# Tuning a nanobody against ribosome-binding factor A

The binder covers a mostly helical patch of ribosome-binding factor A from a Saprospiraceae bacterium, where aromatic and aliphatic side chains lie beside charged ones and short loops. The binder is a 113-residue nanobody, numbered sequentially.

Target sequence: MESIRQKQVAELIRRQFSMVLTAEGQYIYGNEGLVTVTDVKMSPDLGLAKIYLSVFNFLNKQEIILLMEGSSSKLKQALYSKIGKQLRIMPDLRYYLDDSLDEAQKMDQLFKKLHDEKQFGEE

Starting binder: EVQLVESGGGVVQPGGSLRLSCVASRIISSSRPMAWYRQTPGNQRDWLATILRFGLEVYADSVKGRFTVSRDNAKNTVYLQMNSLRPEDTALYYCRDTFRGYWGQGTLVTVSS

Folding the sequences together gives this model.
Amino acid sequence: MESIRQKQVAELIRRQFSMVLTAEGQYIYGNEGLVTVTDVKMSPDLGLAKIYLSVFNFLNKQEIILLMEGSSSKLKQALYSKIGKQLRIMPDLRYYLDDSLDEAQKMDQLFKKLHDEKQFGEE
Amino acid sequence: EVQLVESGGGVVQPGGSLRLSCVASRIISSSRPMAWYRQTPGNQRDWLATILRFGLEVYADSVKGRFTVSRDNAKNTVYLQMNSLRPEDTALYYCRDTFRGYWGQGTLVTVSS
């Protein structure tokens, strides 16, 4: 169960890291796709922020995670400039794909495809 | 409009080395991410390496330790140094301006067994 402080810091990071990606993301993964922050989970000691990313319209989603990890020192610096005075310590950042949204979209597309195939023609 | 021209491909024996070059037709800011990909027939293009601003380099696991990406801003050129080449490295190699999503035409690397 997350503490009130964990939830507060997670929400602060979610909002401010989203702004960091809006400003800096193009220099990491370019402008063709979309990378959005869907969730942030803090460790109990507030030393680690797990940042969950929805990655869309890229050739390889793992490429994006590796690019984020390679850029993490610079991304942490950019985040620190926005919120460093609001935190006792600046957490390490870890990046994860948010698979739940992609799985729901894949299942919706599969069901729609099967449904269309049973209805004698296309819309 | 930026045009990208890859060169340096050729035929090499397993265990050999090649250095690929990618020359841009216009000045490319050192802040712009530049990447290398490769493609075999019938497959999607595989990402290999990206050089980011401030000289940061990021590699796919399949080439880490064997390939090195670098940039020479004075020559408007990005390089891919490929060492310890294997037959499975045979592919058409592309550089990419990931900022705008432009691709070069590719340079063929053949590693003969």
């Amino acid at each position: 169960m997350e503490s009130i402080r964990q939830k507060q810091v997670a929400e602060l990071i979610r909002r401010q890291f989203s702004m960091v990606l809006t400003a800096e993301g193009q220099y990491i993964y370019g402008n063709e796709g979309l990378v959005t922050v869907t969730d942030v989970k803090m460790s109990p000691d507030l030393g680690l922020a797990k940042i969950y990313l929805s990655v869309f319209n890229f050739l390889n989603k793992q490429e994006i995670i590796l690019l984020m990890e390679g850029s993490s020192s610079k991304l942490k610096q950019a985040l620190y400039s926005k919120i460093g005075k609001q935190l006792r310590i600046m957490p390490d950042l870890r990046y994860y794909l948010d698979d739940s949204l992609d799985e729901a979209q894949k299942m919706d597309q599969l069901f729609k495809k099967l449904h269309d195939e049973k209805q004698f023609g296309e819309e | 409009e930026v045009q990208l021209v890859e060169s340096g491909g050729g035929v090499v024996q397993p265990g050999g080395s090649l250095r690929l070059s990618c020359v841009a037709s216009r000045i490319i800011s050192s802040s712009r991410p530049m990447a290398w990909y490769r493609q075999t027939p019938g497959n999607q293009r595989d990402w290999l390496a990206t050089i980011l601003r401030f000289g940061l380099e990021v590699y796919a696991d399949s080439v880490k330790g064997r390939f090195t990406v670098s940039r020479d801003n004075a020559k408007n050129t990005v390089y891919l140094q490929m060492n310890s080449l294997r037959p499975e490295d045979t592919a058409l190699y592309y550089c990419r301006d990931t900022f705008r999503g432009y691709w070069g035409q590719g340079t063929l690397v053949t590693v003969s067994s």

At the outset, the binder's CDR1 rests against target Y27 and I28, while CDR2 reaches E24, Y27, I28, L66, L67 and K74. CDR3 meets target Q26 and E32, and the framework covers L59, E63 and L66.

All structures and outcomes here are computed, and none has been confirmed by experiment. Each mutant is built from, and compared with, the best design so far, called the incumbent.

## G101D

Is binding predicted to survive G101D, in CDR3, intact?

Result: Yes, and it improves. Binder G101 only grazes target E32, and the aspartate makes no lasting contact. Nearby, binder T98 gains a backbone hydrogen bond with target N31, and binder F99 settles against target Y27. The benefit may therefore come indirectly, through the loop's shape. This mutant becomes the incumbent.

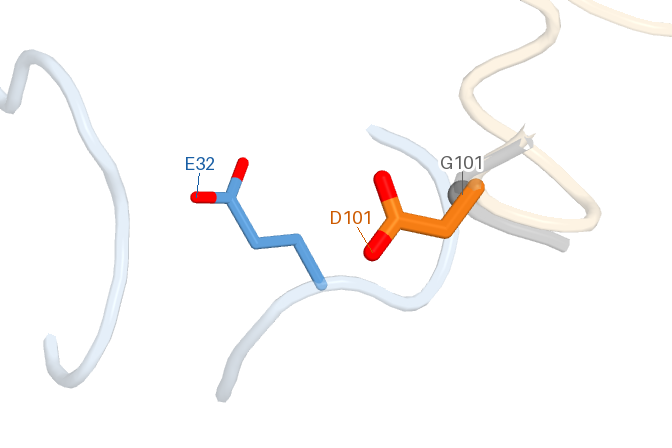
G101D beside target E32, with the old side chain gray, the new one orange and target residues blue. The close-ups each come from a single predicted structure, whose polar contacts are dashed; the text counts only contacts that most of the models share.

## T98R

Does T98R, also in CDR3, disrupt the modelled association with the target?

Result: No, association is essentially unaffected. Arginine keeps threonine's backbone bond with target N31, adds a hydrogen bond to the backbone of Y29, and forms salt bridges with E32 and E63. The charges are well matched, so the contacts leave the lack of gain unexplained. The incumbent stays.

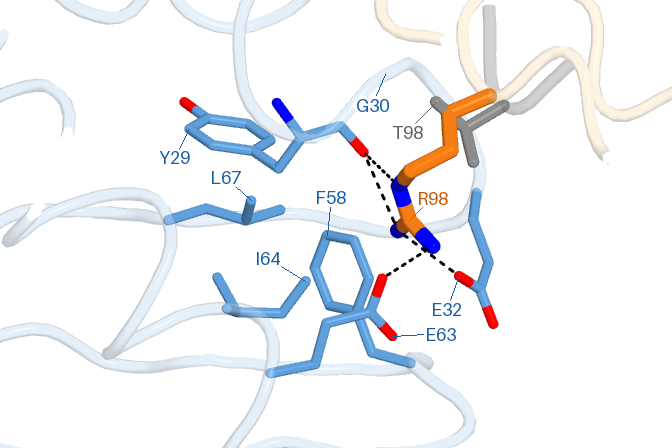
T98R among target Y29, G30, E32, F58 and E63.

## V58I/T98Q

How does V58I/T98Q look for predicted binding?

Result: Poor; it deteriorates sharply. In the incumbent, CDR2's V58 lies against target L66 and L67, and binder T98 bonds to N31 through the backbone. Isoleucine adds bulk and glutamine adds reach, but the mutant has no reliable placement on the target, so neither swap can be singled out. Both are dropped.

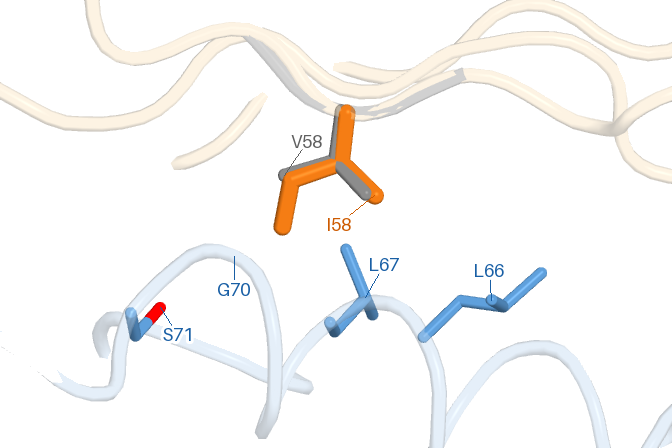
V58I, laid onto the earlier pose, near target L66, L67, G70 and S71.

## R100S

Is R100S, in CDR3, worth making?

Result: Probably not; binding is predicted to fall steeply. Binder R100 has no persistent target contact, yet with serine the complex cannot be modelled with confidence. The contacts do not explain this, and arginine stays.

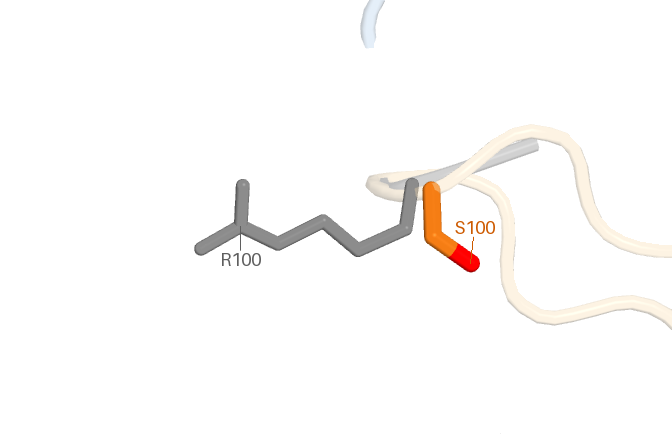
R100S laid onto the earlier pose, with no target residue close enough to draw.

## T50E/R96L

Does T50E/R96L show enhanced predicted affinity over the incumbent?

Result: No, it is greatly diminished, and no dependable pose emerges. CDR2's T50 normally touches target L67, and CDR3's R96 forms a salt bridge with target E32. The mutant brings an acid toward target E63 while removing a positive partner for E32. Either could hurt, and neither is kept.

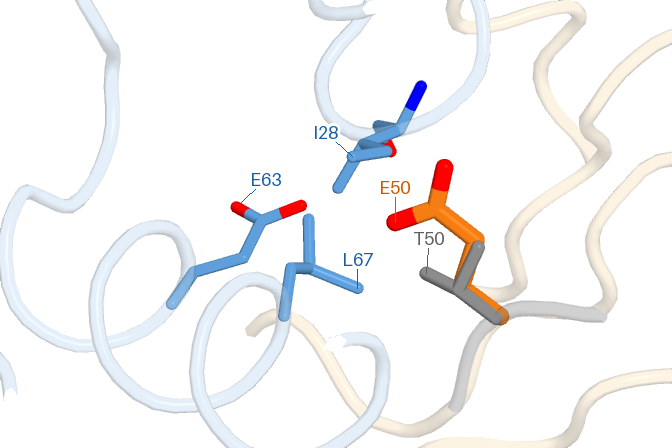
T50E, laid onto the earlier pose, near target I28, E63 and L67.

## L52T/T98R

Is binding predicted to survive L52T/T98R intact?

Result: Yes, and it improves. In CDR2, L52 leans on target I28, whereas the smaller threonine only brushes Y27, I28 and L67. Binder R98 retains the backbone bond with target N31 and bridges to E32 and E63. Target E63 also trades its hydrogen bond with binder Y37 for bonds with W47 and T50, and W47 now touches target N60.

Since T98R alone was neutral, the smaller residue at 52 may let this arginine-bearing interface seat better, although L52T is not tested without it. Both swaps enter the incumbent.

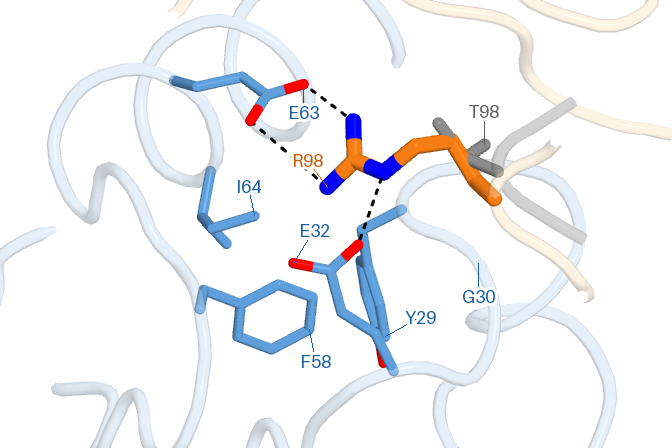
T98R, from the L52T/T98R mutant, among target Y29, G30, E32, F58 and E63.

## R98D/F99Y

Does R98D/F99Y disrupt the modelled association?

Result: Yes, severely. Aspartate at binder 98 gives up the N31 backbone bond and the bridges to target E32 and E63, and puts a negative charge near E32. Binder F99 lies against target Q26 and Y27, but tyrosine merely skims E32. Binder P33 also loses Y27, and R96 loses its close fit against E32. Charge repulsion is a plausible cause, though the tyrosine may share the blame. The incumbent stands.

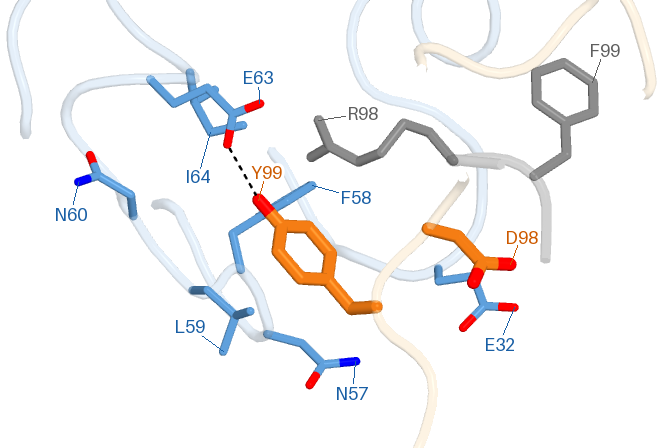
R98D/F99Y near target E32, F58, L59, N60 and E63.

## D101G

How does D101G, a return to the starting residue, look for predicted binding?

Result: Promising: it improves. Binder D101 has no stable target contact, and glycine just grazes target E32. Both directions of this swap have now helped, so its effect seems to depend on the surrounding sequence, which has since acquired T52 and R98. The contacts do not show why. Glycine is carried forward.

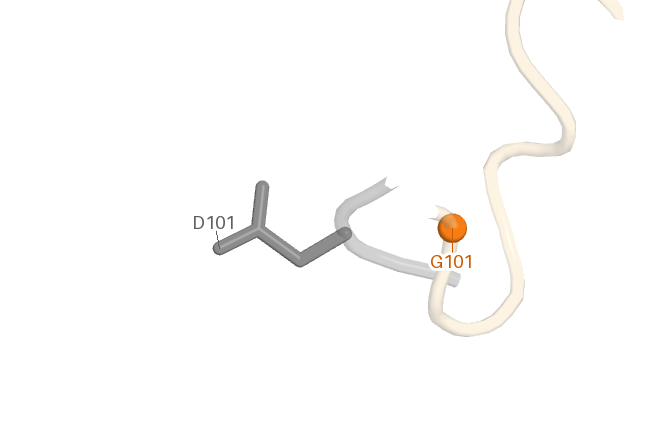
D101G, with no target residue close enough to draw.

## R96H

Is R96H worth making?

Result: Probably not; a large fall in binding is predicted. Binder R96 lies along target E32 and forms a salt bridge with it. Histidine still touches E32 but offers a hydrogen bond instead, and binder R98 loses its backbone bond with target N31. A shorter, mostly uncharged side chain seems a poor substitute opposite this acid. R96 stays.

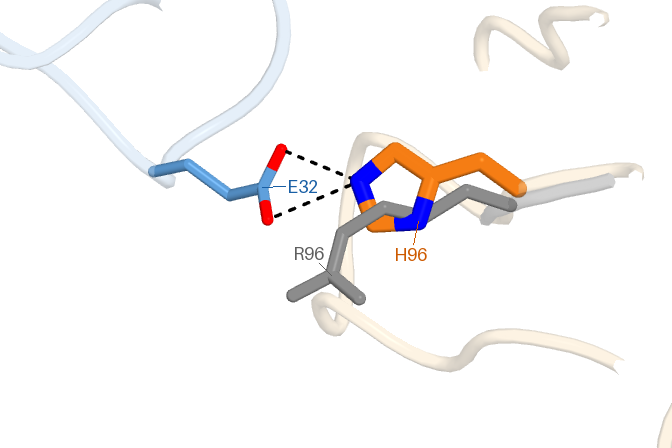
R96H beside target E32.

## F54Y

Does F54Y, in CDR2, show enhanced predicted affinity over the incumbent?

Result: No, it is comparable. Either ring rests against target K74, whose long hydrocarbon stem suits an aromatic neighbor. Binder T52 gains contact with target I28, but the added hydroxyl brings no evident benefit. The incumbent keeps phenylalanine.

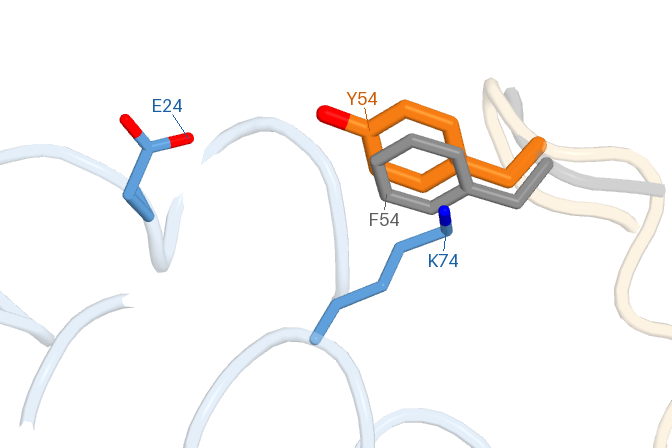
F54Y near target E24 and K74.

## T50A/V58I

Is binding predicted to survive T50A/V58I intact?

Result: No, it weakens greatly. Binder T50 hydrogen-bonds to target E63 and touches L67; alanine, lacking the hydroxyl, scarcely reaches either. Binder I58 covers target L66 and L67 as valine does. Binder L56 loses L67, while F99 gains a backbone bond to target N31.

The missing threonine is a natural suspect, but V58I also appeared in an earlier unfavorable pair, so the cause remains open. Neither swap is kept.

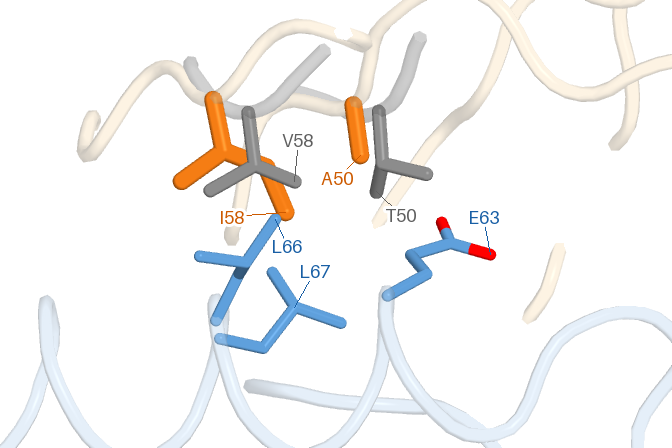
T50A/V58I near target E63, L66 and L67.

## R100I

Does R100I disrupt the modelled association?

Result: No, association is about the same. In the present incumbent, binder R100 bonds to target N31 through its backbone, and isoleucine only brushes N31. Neither that bond nor the positive charge appears essential here, despite the setback with serine in an earlier background. The incumbent is unchanged.

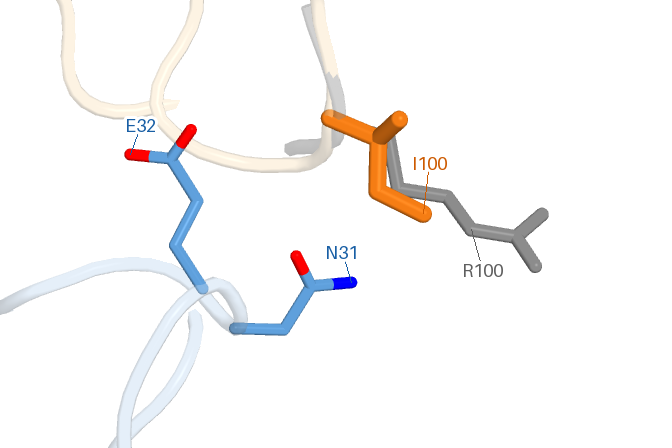
R100I near target N31 and E32.

## S31A

How does S31A, in CDR1, look for predicted binding?

Result: Unremarkable, with binding essentially unchanged. Serine and alanine both sit against the ring of target Y27, which suggests that the serine hydroxyl contributes little. The swap is not adopted.

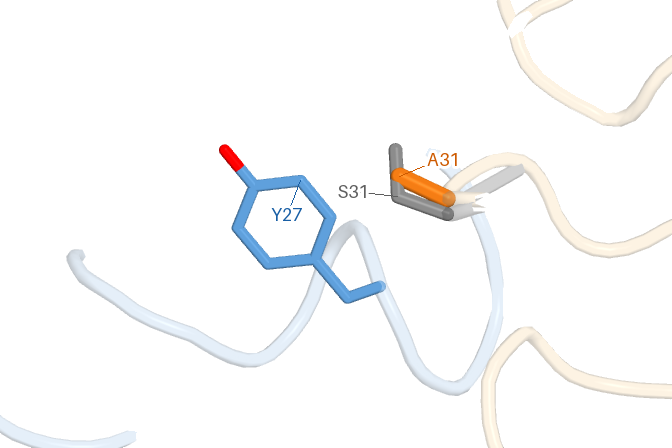
S31A beside target Y27, with the old binder laid onto the new pose.

## R96Q

Is R96Q worth making?

Result: Probably not; binding is predicted to fall. Glutamine hydrogen-bonds to target E32 but loses arginine's salt bridge and close fit. The decline is milder than with histidine, yet both suggest that a hydrogen bond cannot replace the charge pairing. Arginine remains.

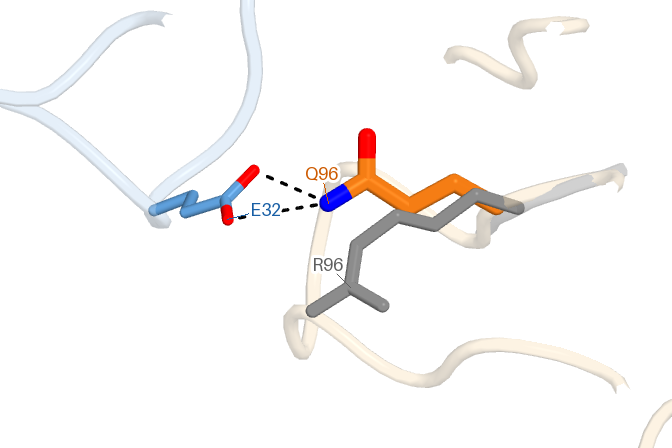
R96Q beside target E32.

## F54L/R96L

Does F54L/R96L show enhanced predicted affinity over the incumbent?

Result: No, it is greatly diminished. Leucine at binder 54 preserves the contact with target K74, but leucine at 96 cannot form the salt bridge and hardly meets E32. Binder L56 loses target L67, and R98 loses its backbone bond with N31. New contacts, from binder Y37 to target E63 and from R98 to Y29, do not compensate.

The single swaps at 96 make R96L the likelier cause, though F54L is untested alone. Both are discarded.

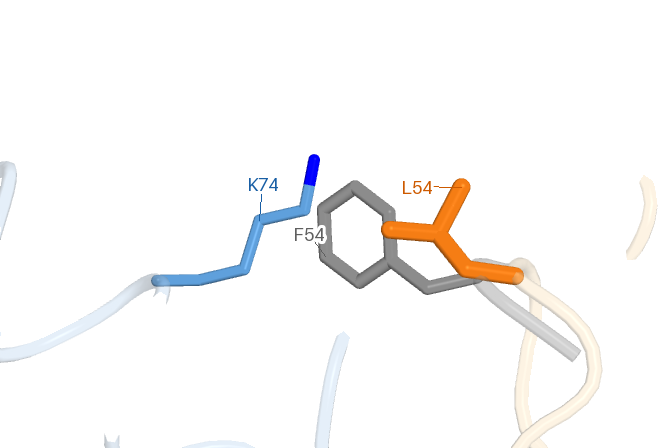
F54L, from the F54L/R96L mutant, beside target K74.

## R100N

Is binding predicted to survive R100N intact?

Result: Yes, essentially intact. The backbone bond from binder 100 to target N31 gives way to glancing contact with N31 and E32, while binder T52 gains target I28. This background apparently accepts a polar side chain here as well as a hydrophobic one. With no gain, the incumbent stays.

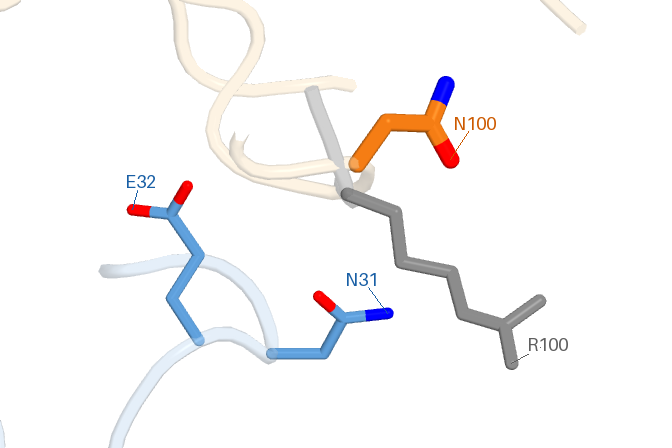
R100N near target N31 and E32.

## T50R/R100H

Does T50R/R100H disrupt the modelled association?

Result: Yes, severely, leaving no trustworthy pose. In the incumbent, binder T50 fits against target E63 and L67, and R100 bonds to N31 through its backbone. Arginine at 50 could complement E63 in charge but may be too large for the space. The recent tolerance at 100 points toward T50R, without isolating it. Neither swap is kept.

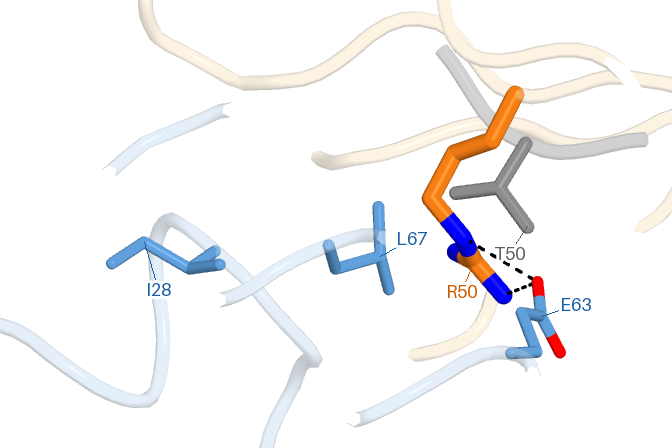
T50R, laid onto the earlier pose, near target I28, E63 and L67.

## S31Y

How does S31Y look for predicted binding?

Result: Unremarkable, with binding about the same. Binder S31 touches target Y27, whereas tyrosine finds no consistent partner. As with alanine, little seems to depend on this side chain, and serine stays.

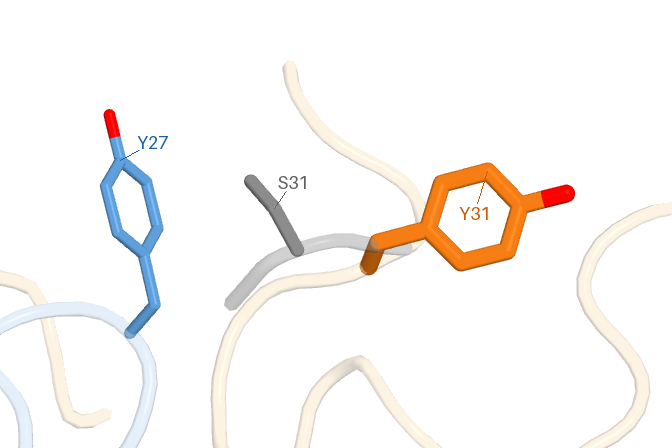
S31Y near target Y27.

## The final design

The best design overall is the incumbent established by D101G. It differs from the start only by L52T/T98R, its predicted binding is far better, and its interface is modelled with confidence.

Final binder: EVQLVESGGGVVQPGGSLRLSCVASRIISSSRPMAWYRQTPGNQRDWLATITRFGLEVYADSVKGRFTVSRDNAKNTVYLQMNSLRPEDTALYYCRDRFRGYWGQGTLVTVSS

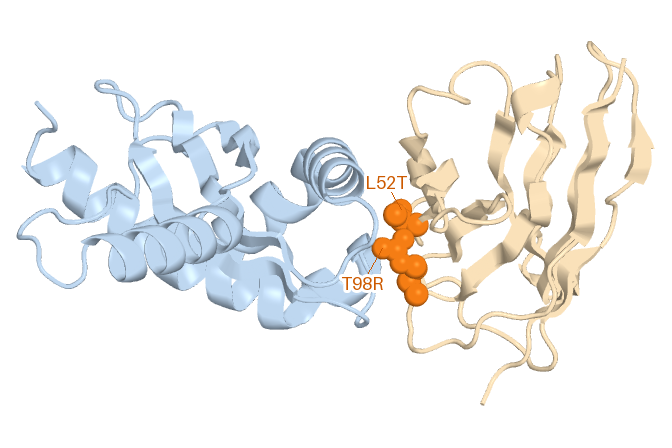
The final complex, with the target pale blue, the binder pale orange and the side chains changed from the start shown as orange spheres.

## What this target wants from a binder

The predictions favor positive charge in CDR3 opposite the target's acids. The clearest case is binder R96 against target E32, where histidine and glutamine each lower predicted binding. Binder R98 bridges target E32 and E63 and is favored together with the small T52, having shown no gain alone.

They also favor keeping binder T50, whose hydroxyl meets target E63, and V58, against target L66 and L67, although the evidence for both comes from paired swaps. The modelled interface further rests on nonpolar and aromatic side chains: binder P33 and F99 around target Y27, L56 on L67, W47 on L66, and Y37 and W103 on L59. Most of these are untested.

Binder 54 accepts either phenylalanine or tyrosine against target K74, and 31 accepts small or large residues. Positions 100 and 101 appear to depend on context, with R100 and G101 retained in the best design. The predictions argue against removing the charge at 96 and, less firmly, against an acid at 98 or a change of size or charge at 50.